Scientist: The target is Proteasome activator complex subunit 4 C-terminal domain-containing protein: MEELPIFFLSDLVKRHAGVLGLSACILSSPYDVPTWMPQLLMDLSAHLNDPQPIEMTVKKTLSNFRRTHHDNWQQHKQQFTDDQLLVLTDLLVSPCYYA

The starting antibody Fv, numbered sequentially along each chain, is: VH: EVKLVESGGGLVKPGGSLKLSCAASGFTSSSRYASWVRQTPEKRLEWVATIKLRRNEIYSLDSVKGRFTFFRDNARNTLYLQMSSLRSEDTAMYFCSRNDGGASLSYWGQGTLVTVSS VL: DVLMTQTPLSLPVGLGDQASISCRSSQSLLNELDLEMLEWYLQKPGQSPKLLIYKASTRGSGVPDRFSGSGSGTDFTLKISRVEAEDLGVYYCFQSLGFPYTFGGGTKLEIK

In silico complex, binder last:
């Protein structure tokens, strides 16, 4: 772990608290997609490039969302715009190499 | 308003090196990735690499891994492609491309020609 | 690699005619979120490629409604309802399901 300036560490702690809040909201609705959730997923995704531990929090939240919403995806996808669905593809669907 | 400009192409011998640039302007945060695509003399299009900007992830053809290095200068909104150990099969018009919205290759530059010849 | 096969290789048409171009993939292009990861691009003579269609059937911004895309899984079609002179060039399908991303071989739309 690299040393960070004190100012930088304080900003990271505040940012991580916000990301944990977004995560908690998303995880609170594991079997539906409330009207607020698509935008919260977009907001969460903006933190994928943040330093650890924020990056791991984001990745874990997205992985959990995928797992809990998989079975009814045909219904759930109706709550998202096309652009939001393409963002989710980038976030949730790992590219595979095909031979 | 959206603009991509490639530069840095030229003629090199096999084993040589070139550095391509792609200067971008007019893109919003909805632009999530940038790509390099090349067009061979036979007019075949071949995807070379994609850089997912939010995730800082680089994906490329296996045939260019270890020979091509992809990096960014965010201050200048410029992507670079450092090519080394060039082969004759790398001869192509090199385009950079950015998404802005839903498609993968929404905007394309005009291309820069790379010729690898003895 | 996902193989993308376009037919025909060359398509001569009269102005005002309908044109139809086929693209087949060696495997389904449907991703885990039920999006068809198939796009169409047009390269006019002397120009860079430009987007026509993404997600198999969604027109890109500014693309005239005479262009339509259809199909799913492995079999996709681009149709032009009334060909205009500005539509001439080479059409490419493209998949972004998985790496390496791949293009079809192209279909040249030309005047009879």
């Amino acid at each position: 772990m690299e040393e960070l300036p004190i100012f930088f560490l304080s900003d990271l702690v505040k940012r991580h608290a916000g990301v944990l809040g977004l995560s908690a909201c998303i995880l609170s609705s594991p079997y539906d997609v409330p009207t607020w959730m698509p935008q919260l997923l977009m907001d969460l995704s903006a933190h994928l490039n943040d330093p650890q531990p924020i990056e791991m929090t984001v990745k874990k939240t997205l992985s959990n969302f995928r797992r809990t919403h998989h079975d009814n995806w045909q219904q759930h996808k109706q709550q998202f715009t096309d652009d939001q669905l393409l963002v989710l593809t980038d976030l949730l669907v790992s590219p595979c190499y095909y031979a | 308003e959206v603009k991509l400009v490639e530069s840095g192409g030229g003629l090199v011998k096999p084993g040589g090196s070139l550095k391509l640039s792609c200067a971008a302007s007019g893109f919003t945060s909805s632009s999530r990735y940038a790509s390099w695509v090349r067009q061979t003399p036979e007019k075949r299009l071949e995807w070379v690499a994609t850089i997912k900007l939010r995730r800082n992830e680089i994906y490329s053809l296996d045939s260019v891994k270890g020979r091509f290095t992809f990096f960014r200068d965010n201050a200048r909104n410029t992507l670079y492609l450092q090519m080394s150990s060039l082969r004759s099969e790398d001869t192509a018009m090199y385009f950079c491309s950015r998404n802005d919205g839903g498609a993968s290759l929404s905007y394309w530059g005009q291309g820069t020609l790379v010729t690898v010849s003895s | 690699d996902v193989l993308m096969t376009q037919t025909p290789l060359s398509l001569p048409v009269g102005l005002g005619d309908q044109a139809s171009i086929s693209c087949r993939s060696s495997q389904s292009l449907l991703n885990e979120l039920d999006l068809e990861m198939l796009e169409w691009y047009l390269q006019k003579p002397g120009q860079s490629p430009k987007l026509l269609i993404y997600k198999a059937s969604t027109r890109g911004s500014g693309v005239p409604d005479r262009f339509s895309g259809s199909g799913s899984g492995t079999d996709f079609t681009l149709k032009i309802s009334r060909v205009e002179a500005e539509d001439l060039g080479v059409y490419y399908c493209f998949q972004s399901l998985g790496f390496p991303y791949t293009f079809g071989g192209g279909t040249k739309l030309e005047i009879k």

Colleague: The structures and binding effects are all predictions and may be mistaken.

Scientist: VL Phe99 rests against target Pro95 and Tyr97, pairing backbones with Cys96 and Tyr98. Tell me whether F99I affects binding.

Colleague: It isn't predicted to, so the starting design remains our template. Isoleucine keeps all those contacts, suggesting the ring is dispensable.

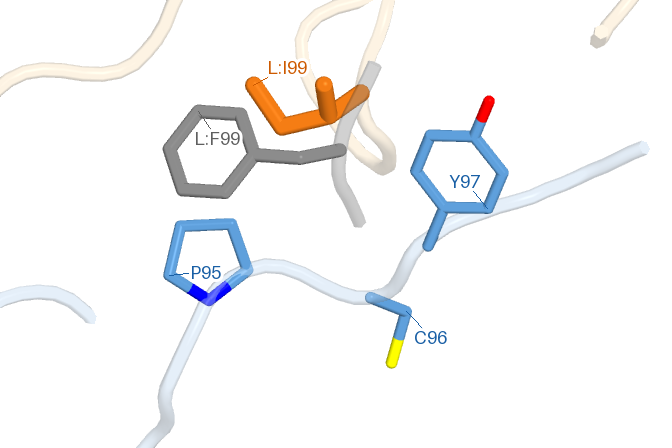
VL F99I near target Pro95, Cys96 and Tyr97, with the old side chain gray, the new orange and target residues blue. Only one of the repeated predictions is pictured each time, with dashes for its possible hydrogen bonds; some don't hold up in repeat predictions, and the text doesn't count them.

Scientist: VH Asp100 has no steady target contact, while VL Tyr54 touches target Leu86. Should VH D100K with VL Y54K bind worse?

Colleague: No, it is expected to bind better, and becomes the template. VH Lys100 grazes target Asp83, VL Lys54 has no steady partner here, and VH Lys52 gains a salt bridge to target Asp90. Added positive charge probably suits this acidic helix, though neither replacement can take sole credit.

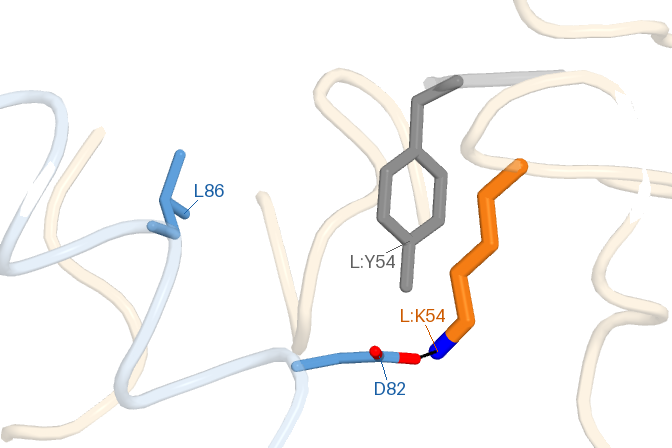
VL Y54K with target Asp82 and Leu86.

Scientist: VL Leu33 nestles among target Trp73, Leu88, Thr89 and Val93, its backbone hydrogen-bonding to Trp73. Is L33K an improvement?

Colleague: No, it's predicted to be on par and isn't kept. Lysine loses those contacts, but the antibody sits differently, so this says little about what the original pocket tolerates.

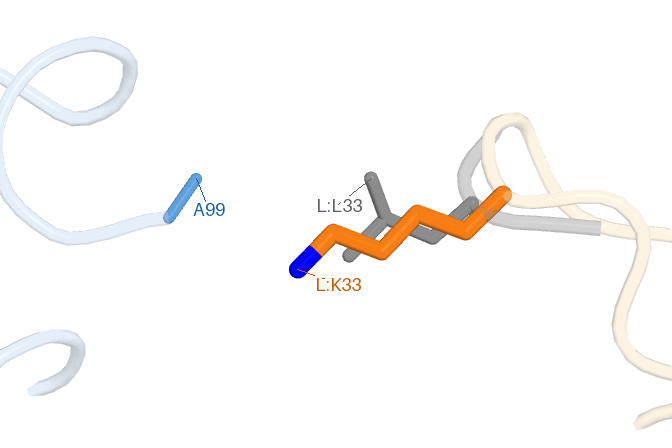
VL L33K with target Ala99, the old binder overlaid on the new pose.

Scientist: VH Ser30 makes no lasting target contact. Where does S30Y land relative to the template?

Colleague: Level with it in the predictions, so serine stays. Tyrosine finds no steady partner either.

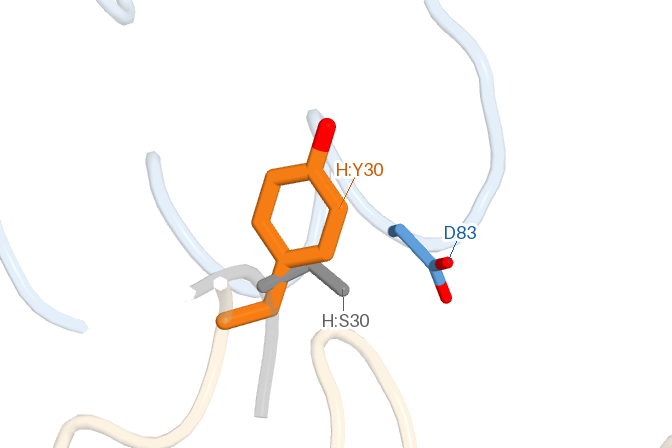
VH S30Y with target Asp83.

Scientist: VH Tyr33 touches and hydrogen-bonds to target Asp90. Which way does affinity move with Y33R?

Colleague: Upward, as computed, making this the template. Arginine forms a salt bridge with target Asp90 and lies against Leu86. Its charge likely suits the carboxylate better than a neutral hydroxyl does.

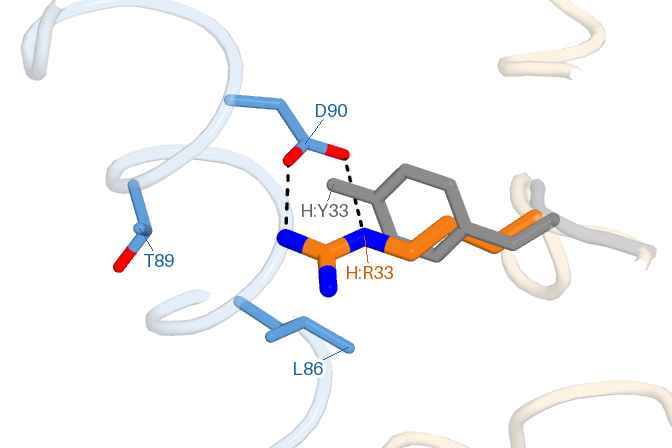
VH Y33R with target Leu86, Thr89 and Asp90.

Scientist: In this template, VL Phe99 touches just target Pro95. Does F99W improve binding?

Colleague: No, predicted binding worsens. Tryptophan meets target Tyr97 and pairs backbones with Cys96 and Tyr98, but leaves Pro95, and several VH contacts disappear. The larger ring may shift how the antibody sits.

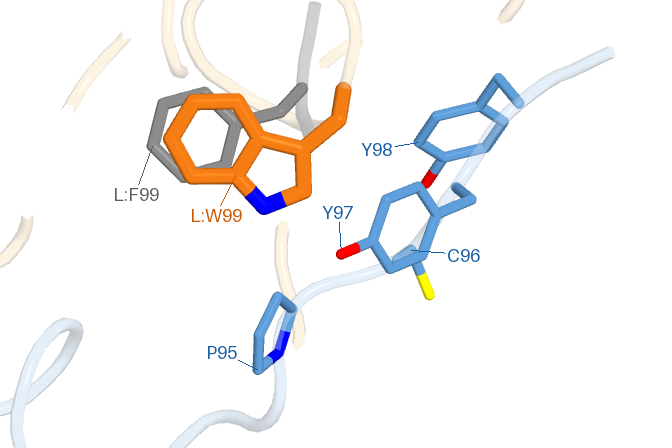
VL F99W with target Pro95 through Tyr98.

Scientist: VH Arg55 touches target Leu48, hydrogen-bonds to Asn49 and forms a salt bridge with Glu55, close to the like-charged Lys59. VL Phe99 meets target Pro95. Do VH R55Y and VL F99T together affect binding?

Colleague: They seem to: modelled binding weakens. The tyrosine retains only target Leu48, and the threonine just brushes target Pro95. Lost polar bonds, reduced packing or both could be responsible.

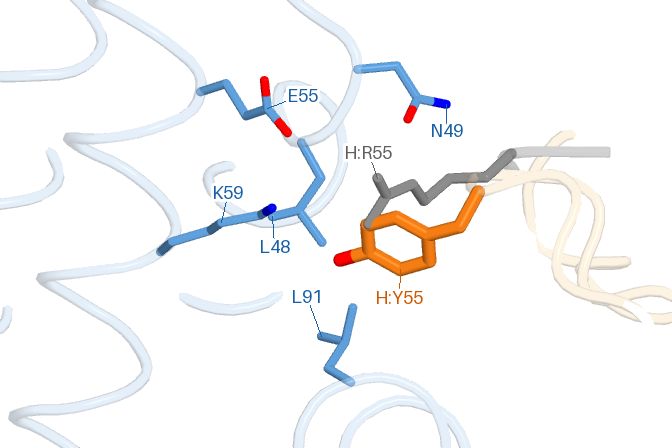
VH R55Y with target Leu48, Asn49, Glu55 and Lys59.

Scientist: VH Arg54 leans on target Ala46, its backbone bonding to target Asn49. Should R54I bind worse?

Colleague: No, it is predicted to bind better and becomes the template. Isoleucine only skims target Ser45, Ala46, Leu48 and Asn49, while VH Arg32 gains a hydrogen bond to target Met42's backbone. Removing a long, charged side chain may let that arginine settle.

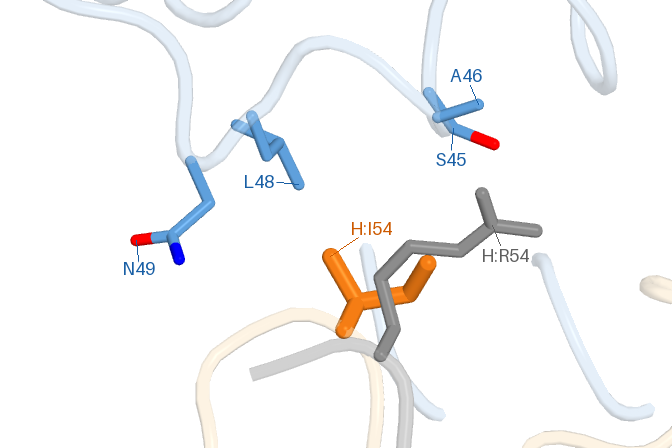
VH R54I with target Ser45, Ala46, Leu48 and Asn49.

Scientist: VL Glu32 contacts target Val93. Is E32D an improvement?

Colleague: No, it's computed to be on par, so glutamate stays. The shorter acid keeps the same contact.

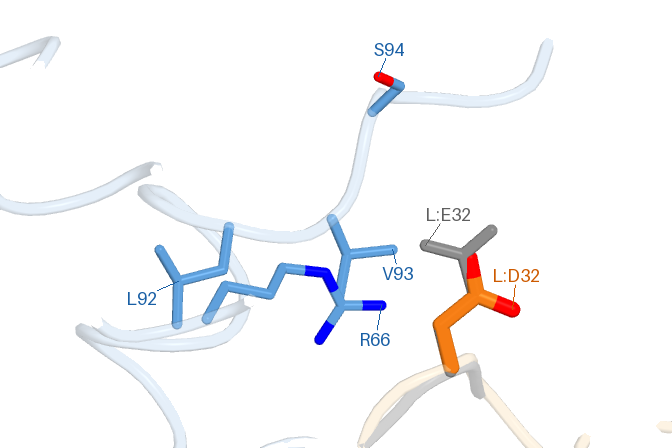
VL E32D with target Arg66, Leu92 and Val93.

Scientist: VH Gly102's backbone bonds to target Asp83, and VL Gly98 grazes target Cys96 and Tyr98. Where does VH G102N with VL G98I land?

Colleague: Far below the template in predicted binding. The asparagine trades target Asp83 for Asp82's backbone and Leu86, while the isoleucine has no steady contact. VH Arg32 also loses its hydrogen bonds. Either glycine might be needed for a close fit.

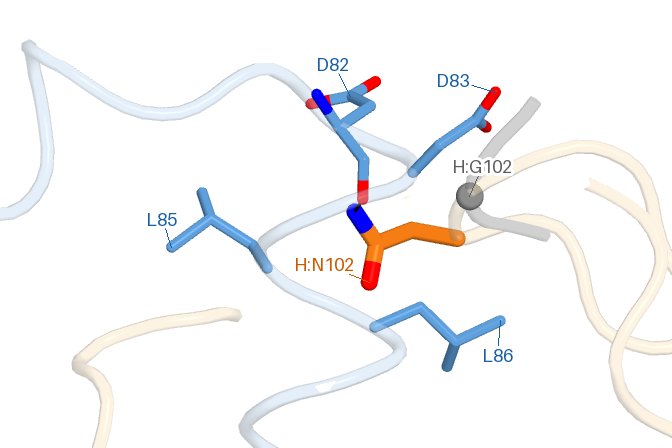
VH G102N with target Asp82, Asp83 and Leu86.

Scientist: VL Leu35 sits against target Leu85. Which direction does affinity take with L35M?

Colleague: Downward, by prediction. Methionine touches the same leucine, so the contacts don't explain the drop.

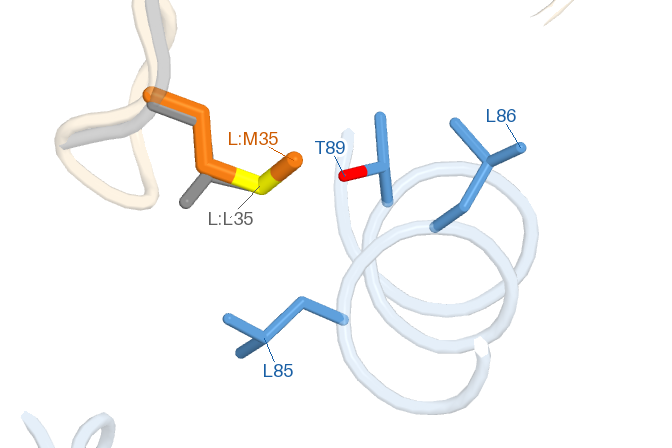
VL L35M with target Leu85, Leu86 and Thr89.

Scientist: Back at VH Gly102, with its backbone bond to target Asp83, does G102A alone improve binding?

Colleague: No, computed binding is much worse. Alanine keeps that bond and touches target Asp82, yet VH Arg32 loses target Met42 and VH Arg55 loses its salt bridge. Even a methyl group may disturb the loop's fit enough to affect other contacts.

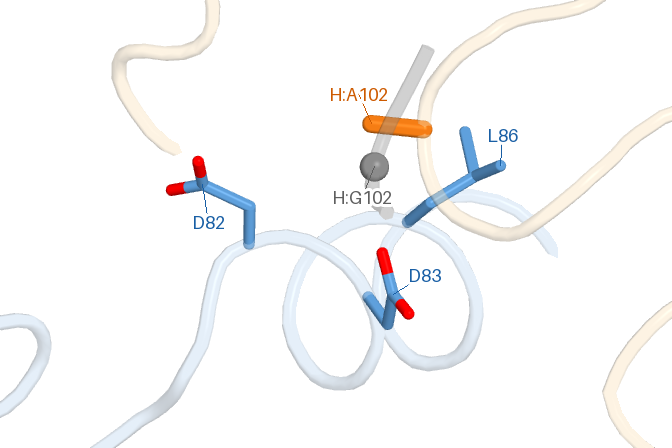
VH G102A with target Asp82, Asp83 and Leu86.

Scientist: VH Arg32 hydrogen-bonds to target Ser45 and Met42's backbone, and touches Val87. Tell me whether R32W affects binding.

Colleague: It seems to: predicted binding weakens. Tryptophan keeps only target Val87, presumably because it cannot reproduce arginine's spread of hydrogen-bond donors.

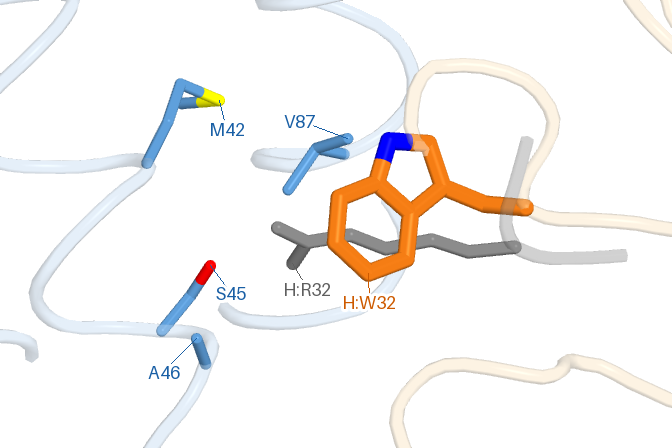
VH R32W with target Met42, Ser45 and Val87.

Scientist: VH Ala103 scarcely reaches target Leu86. Should A103V bind worse than the template?

Colleague: No, it is expected to bind about the same, and alanine stays. Valine presses against target Leu86 and Val87, but VH Arg33 and VH Asn99 lose that leucine, and VH Gly101 loses target Asp83. Gains and losses plausibly cancel.

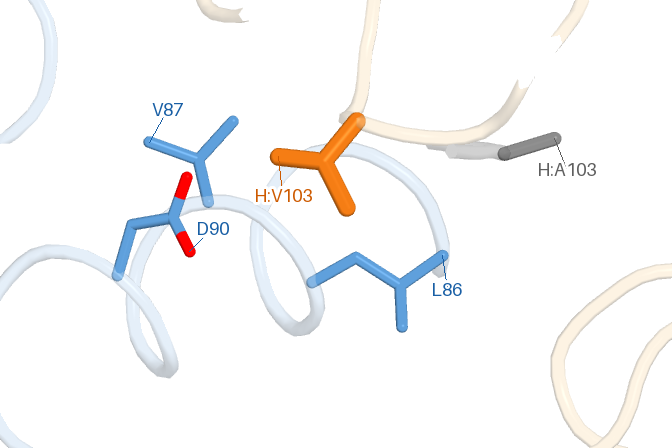
VH A103V with target Leu86, Val87 and Asp90, the old binder overlaid on the new pose.

Scientist: VL Glu32 still touches target Val93. Is E32Y an improvement?

Colleague: No, it's a predicted step backward. Tyrosine contacts target Arg66, Leu92 and Val93 and bonds to the backbones of Leu88 and Leu92. However, VL Leu33 loses target Val93 and VL Phe99 loses target Pro95, so the ring may displace useful neighbors.

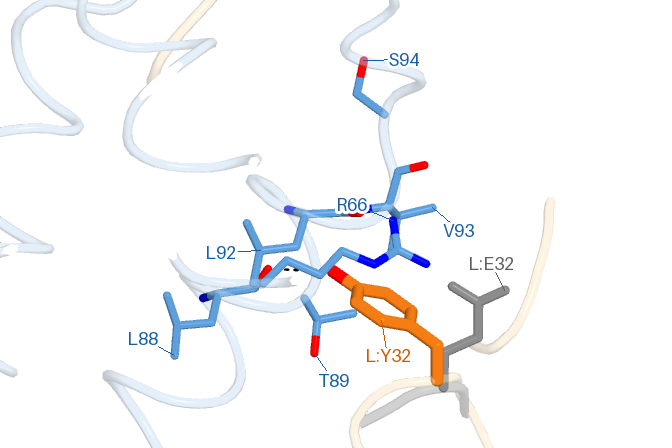
VL E32Y with target Arg66, Leu88, Leu92 and Val93.

Scientist: VH Gly102 bonds to target Asp83, while VL Asp34 bonds to target Gln74 and, through its own backbone, target Lys77. Where does VH G102H with VL D34N land?

Colleague: Far below the template, as modelled. The histidine bonds to target Asp82 and Thr89 and touches Leu85 and Leu86, but loses Asp83. The asparagine keeps target Lys77 but merely touches Gln74. Given G102A, losing glycine is the likelier cause, although D34N may contribute.

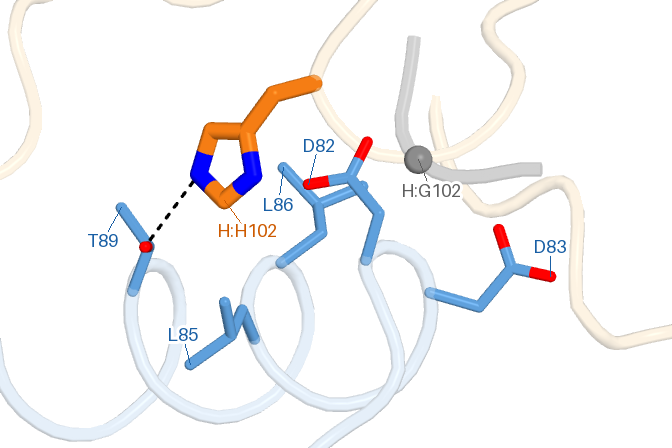
VH G102H with target Asp82, Asp83, Leu85, Leu86 and Thr89.

Scientist: VH Arg33 touches target Leu86 and pairs with Asp90, while VL Lys55 forms a salt bridge with target Asp82. Which way does affinity move with VH R33L plus VL K55R?

Colleague: Sharply downward in the prediction. VL Arg55 preserves its bridge, but VH Leu33 has no steady contact. VH Arg32 switches to target Asp90 and Leu86, abandoning Met42 and Ser45. That hints at a costly loss of charge, though the two replacements aren't separated.

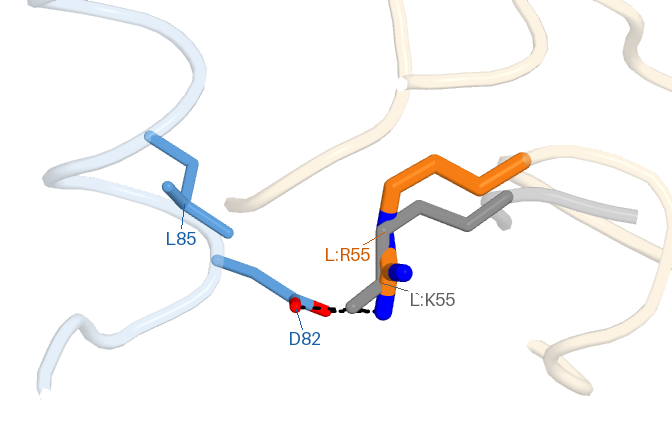
VL K55R with target Asp82 and Leu85.

Scientist: VH Arg32 engages target Met42, Ser45 and Val87, and VL Glu32 meets target Val93. Does VH R32Q with VL E32I improve binding?

Colleague: No, predicted binding is far worse. The glutamine only brushes target Val87. The isoleucine keeps target Val93, but VL Leu33 loses it. Missing hydrogen bonds and disturbed packing may both matter.

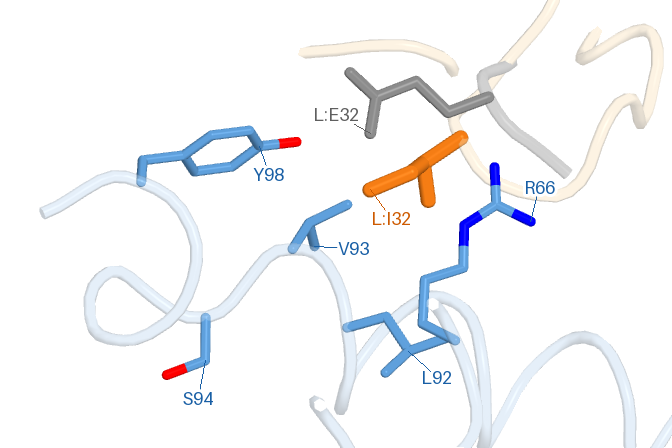
VL E32I with target Arg66, Leu92 and Val93.

Scientist: Which design comes out best overall?

Colleague: The template carrying VH Y33R, R54I and D100K with VL Y54K. It has a confidently modelled interface and is predicted to bind far better than the start: VH: EVKLVESGGGLVKPGGSLKLSCAASGFTSSSRRASWVRQTPEKRLEWVATIKLIRNEIYSLDSVKGRFTFFRDNARNTLYLQMSSLRSEDTAMYFCSRNKGGASLSYWGQGTLVTVSS VL: DVLMTQTPLSLPVGLGDQASISCRSSQSLLNELDLEMLEWYLQKPGQSPKLLIKKASTRGSGVPDRFSGSGSGTDFTLKISRVEAEDLGVYYCFQSLGFPYTFGGGTKLEIK

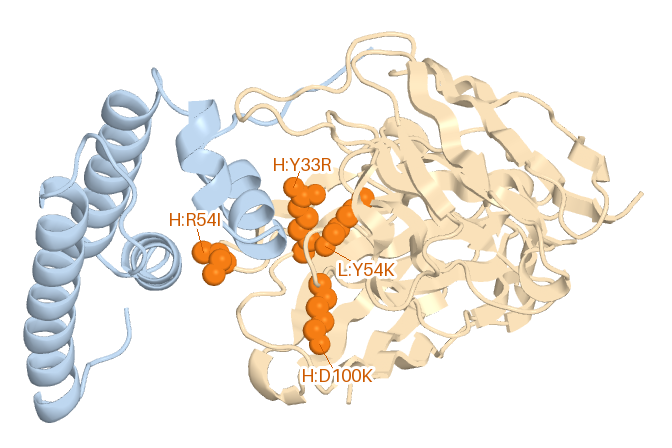
The final complex, with the target pale blue, the binder pale orange and changed side chains as orange spheres.

Scientist: What does this target want from a binder?

Colleague: The predictions favor positive charge along its acidic helix. In the final model, VH Arg33 and VH Lys52 pair with target Asp90, while VL Lys54 and VL Lys55 pair with target Asp82. The backbones of VH Gly101 and VH Gly102 bond to target Asp83. Arginine is favored at VH 32 for its hydrogen bonds, but isoleucine beats arginine at VH 54, so charge seems to need the right surroundings.

Nonpolar contacts complete the interface: VL Leu33 sits by target Trp73, VL Leu35 on target Leu85, and phenylalanine or isoleucine at VL 99 along the target's tail, from Pro95 to Tyr98.

The predictions argue most strongly against adding a side chain at VH 102. They also discourage removing the arginines at VH 32 and 33, and placing tyrosine at VL 32, methionine at VL 35 or tryptophan at VL 99. Here, a bulkier residue's new contacts often come at the expense of existing ones.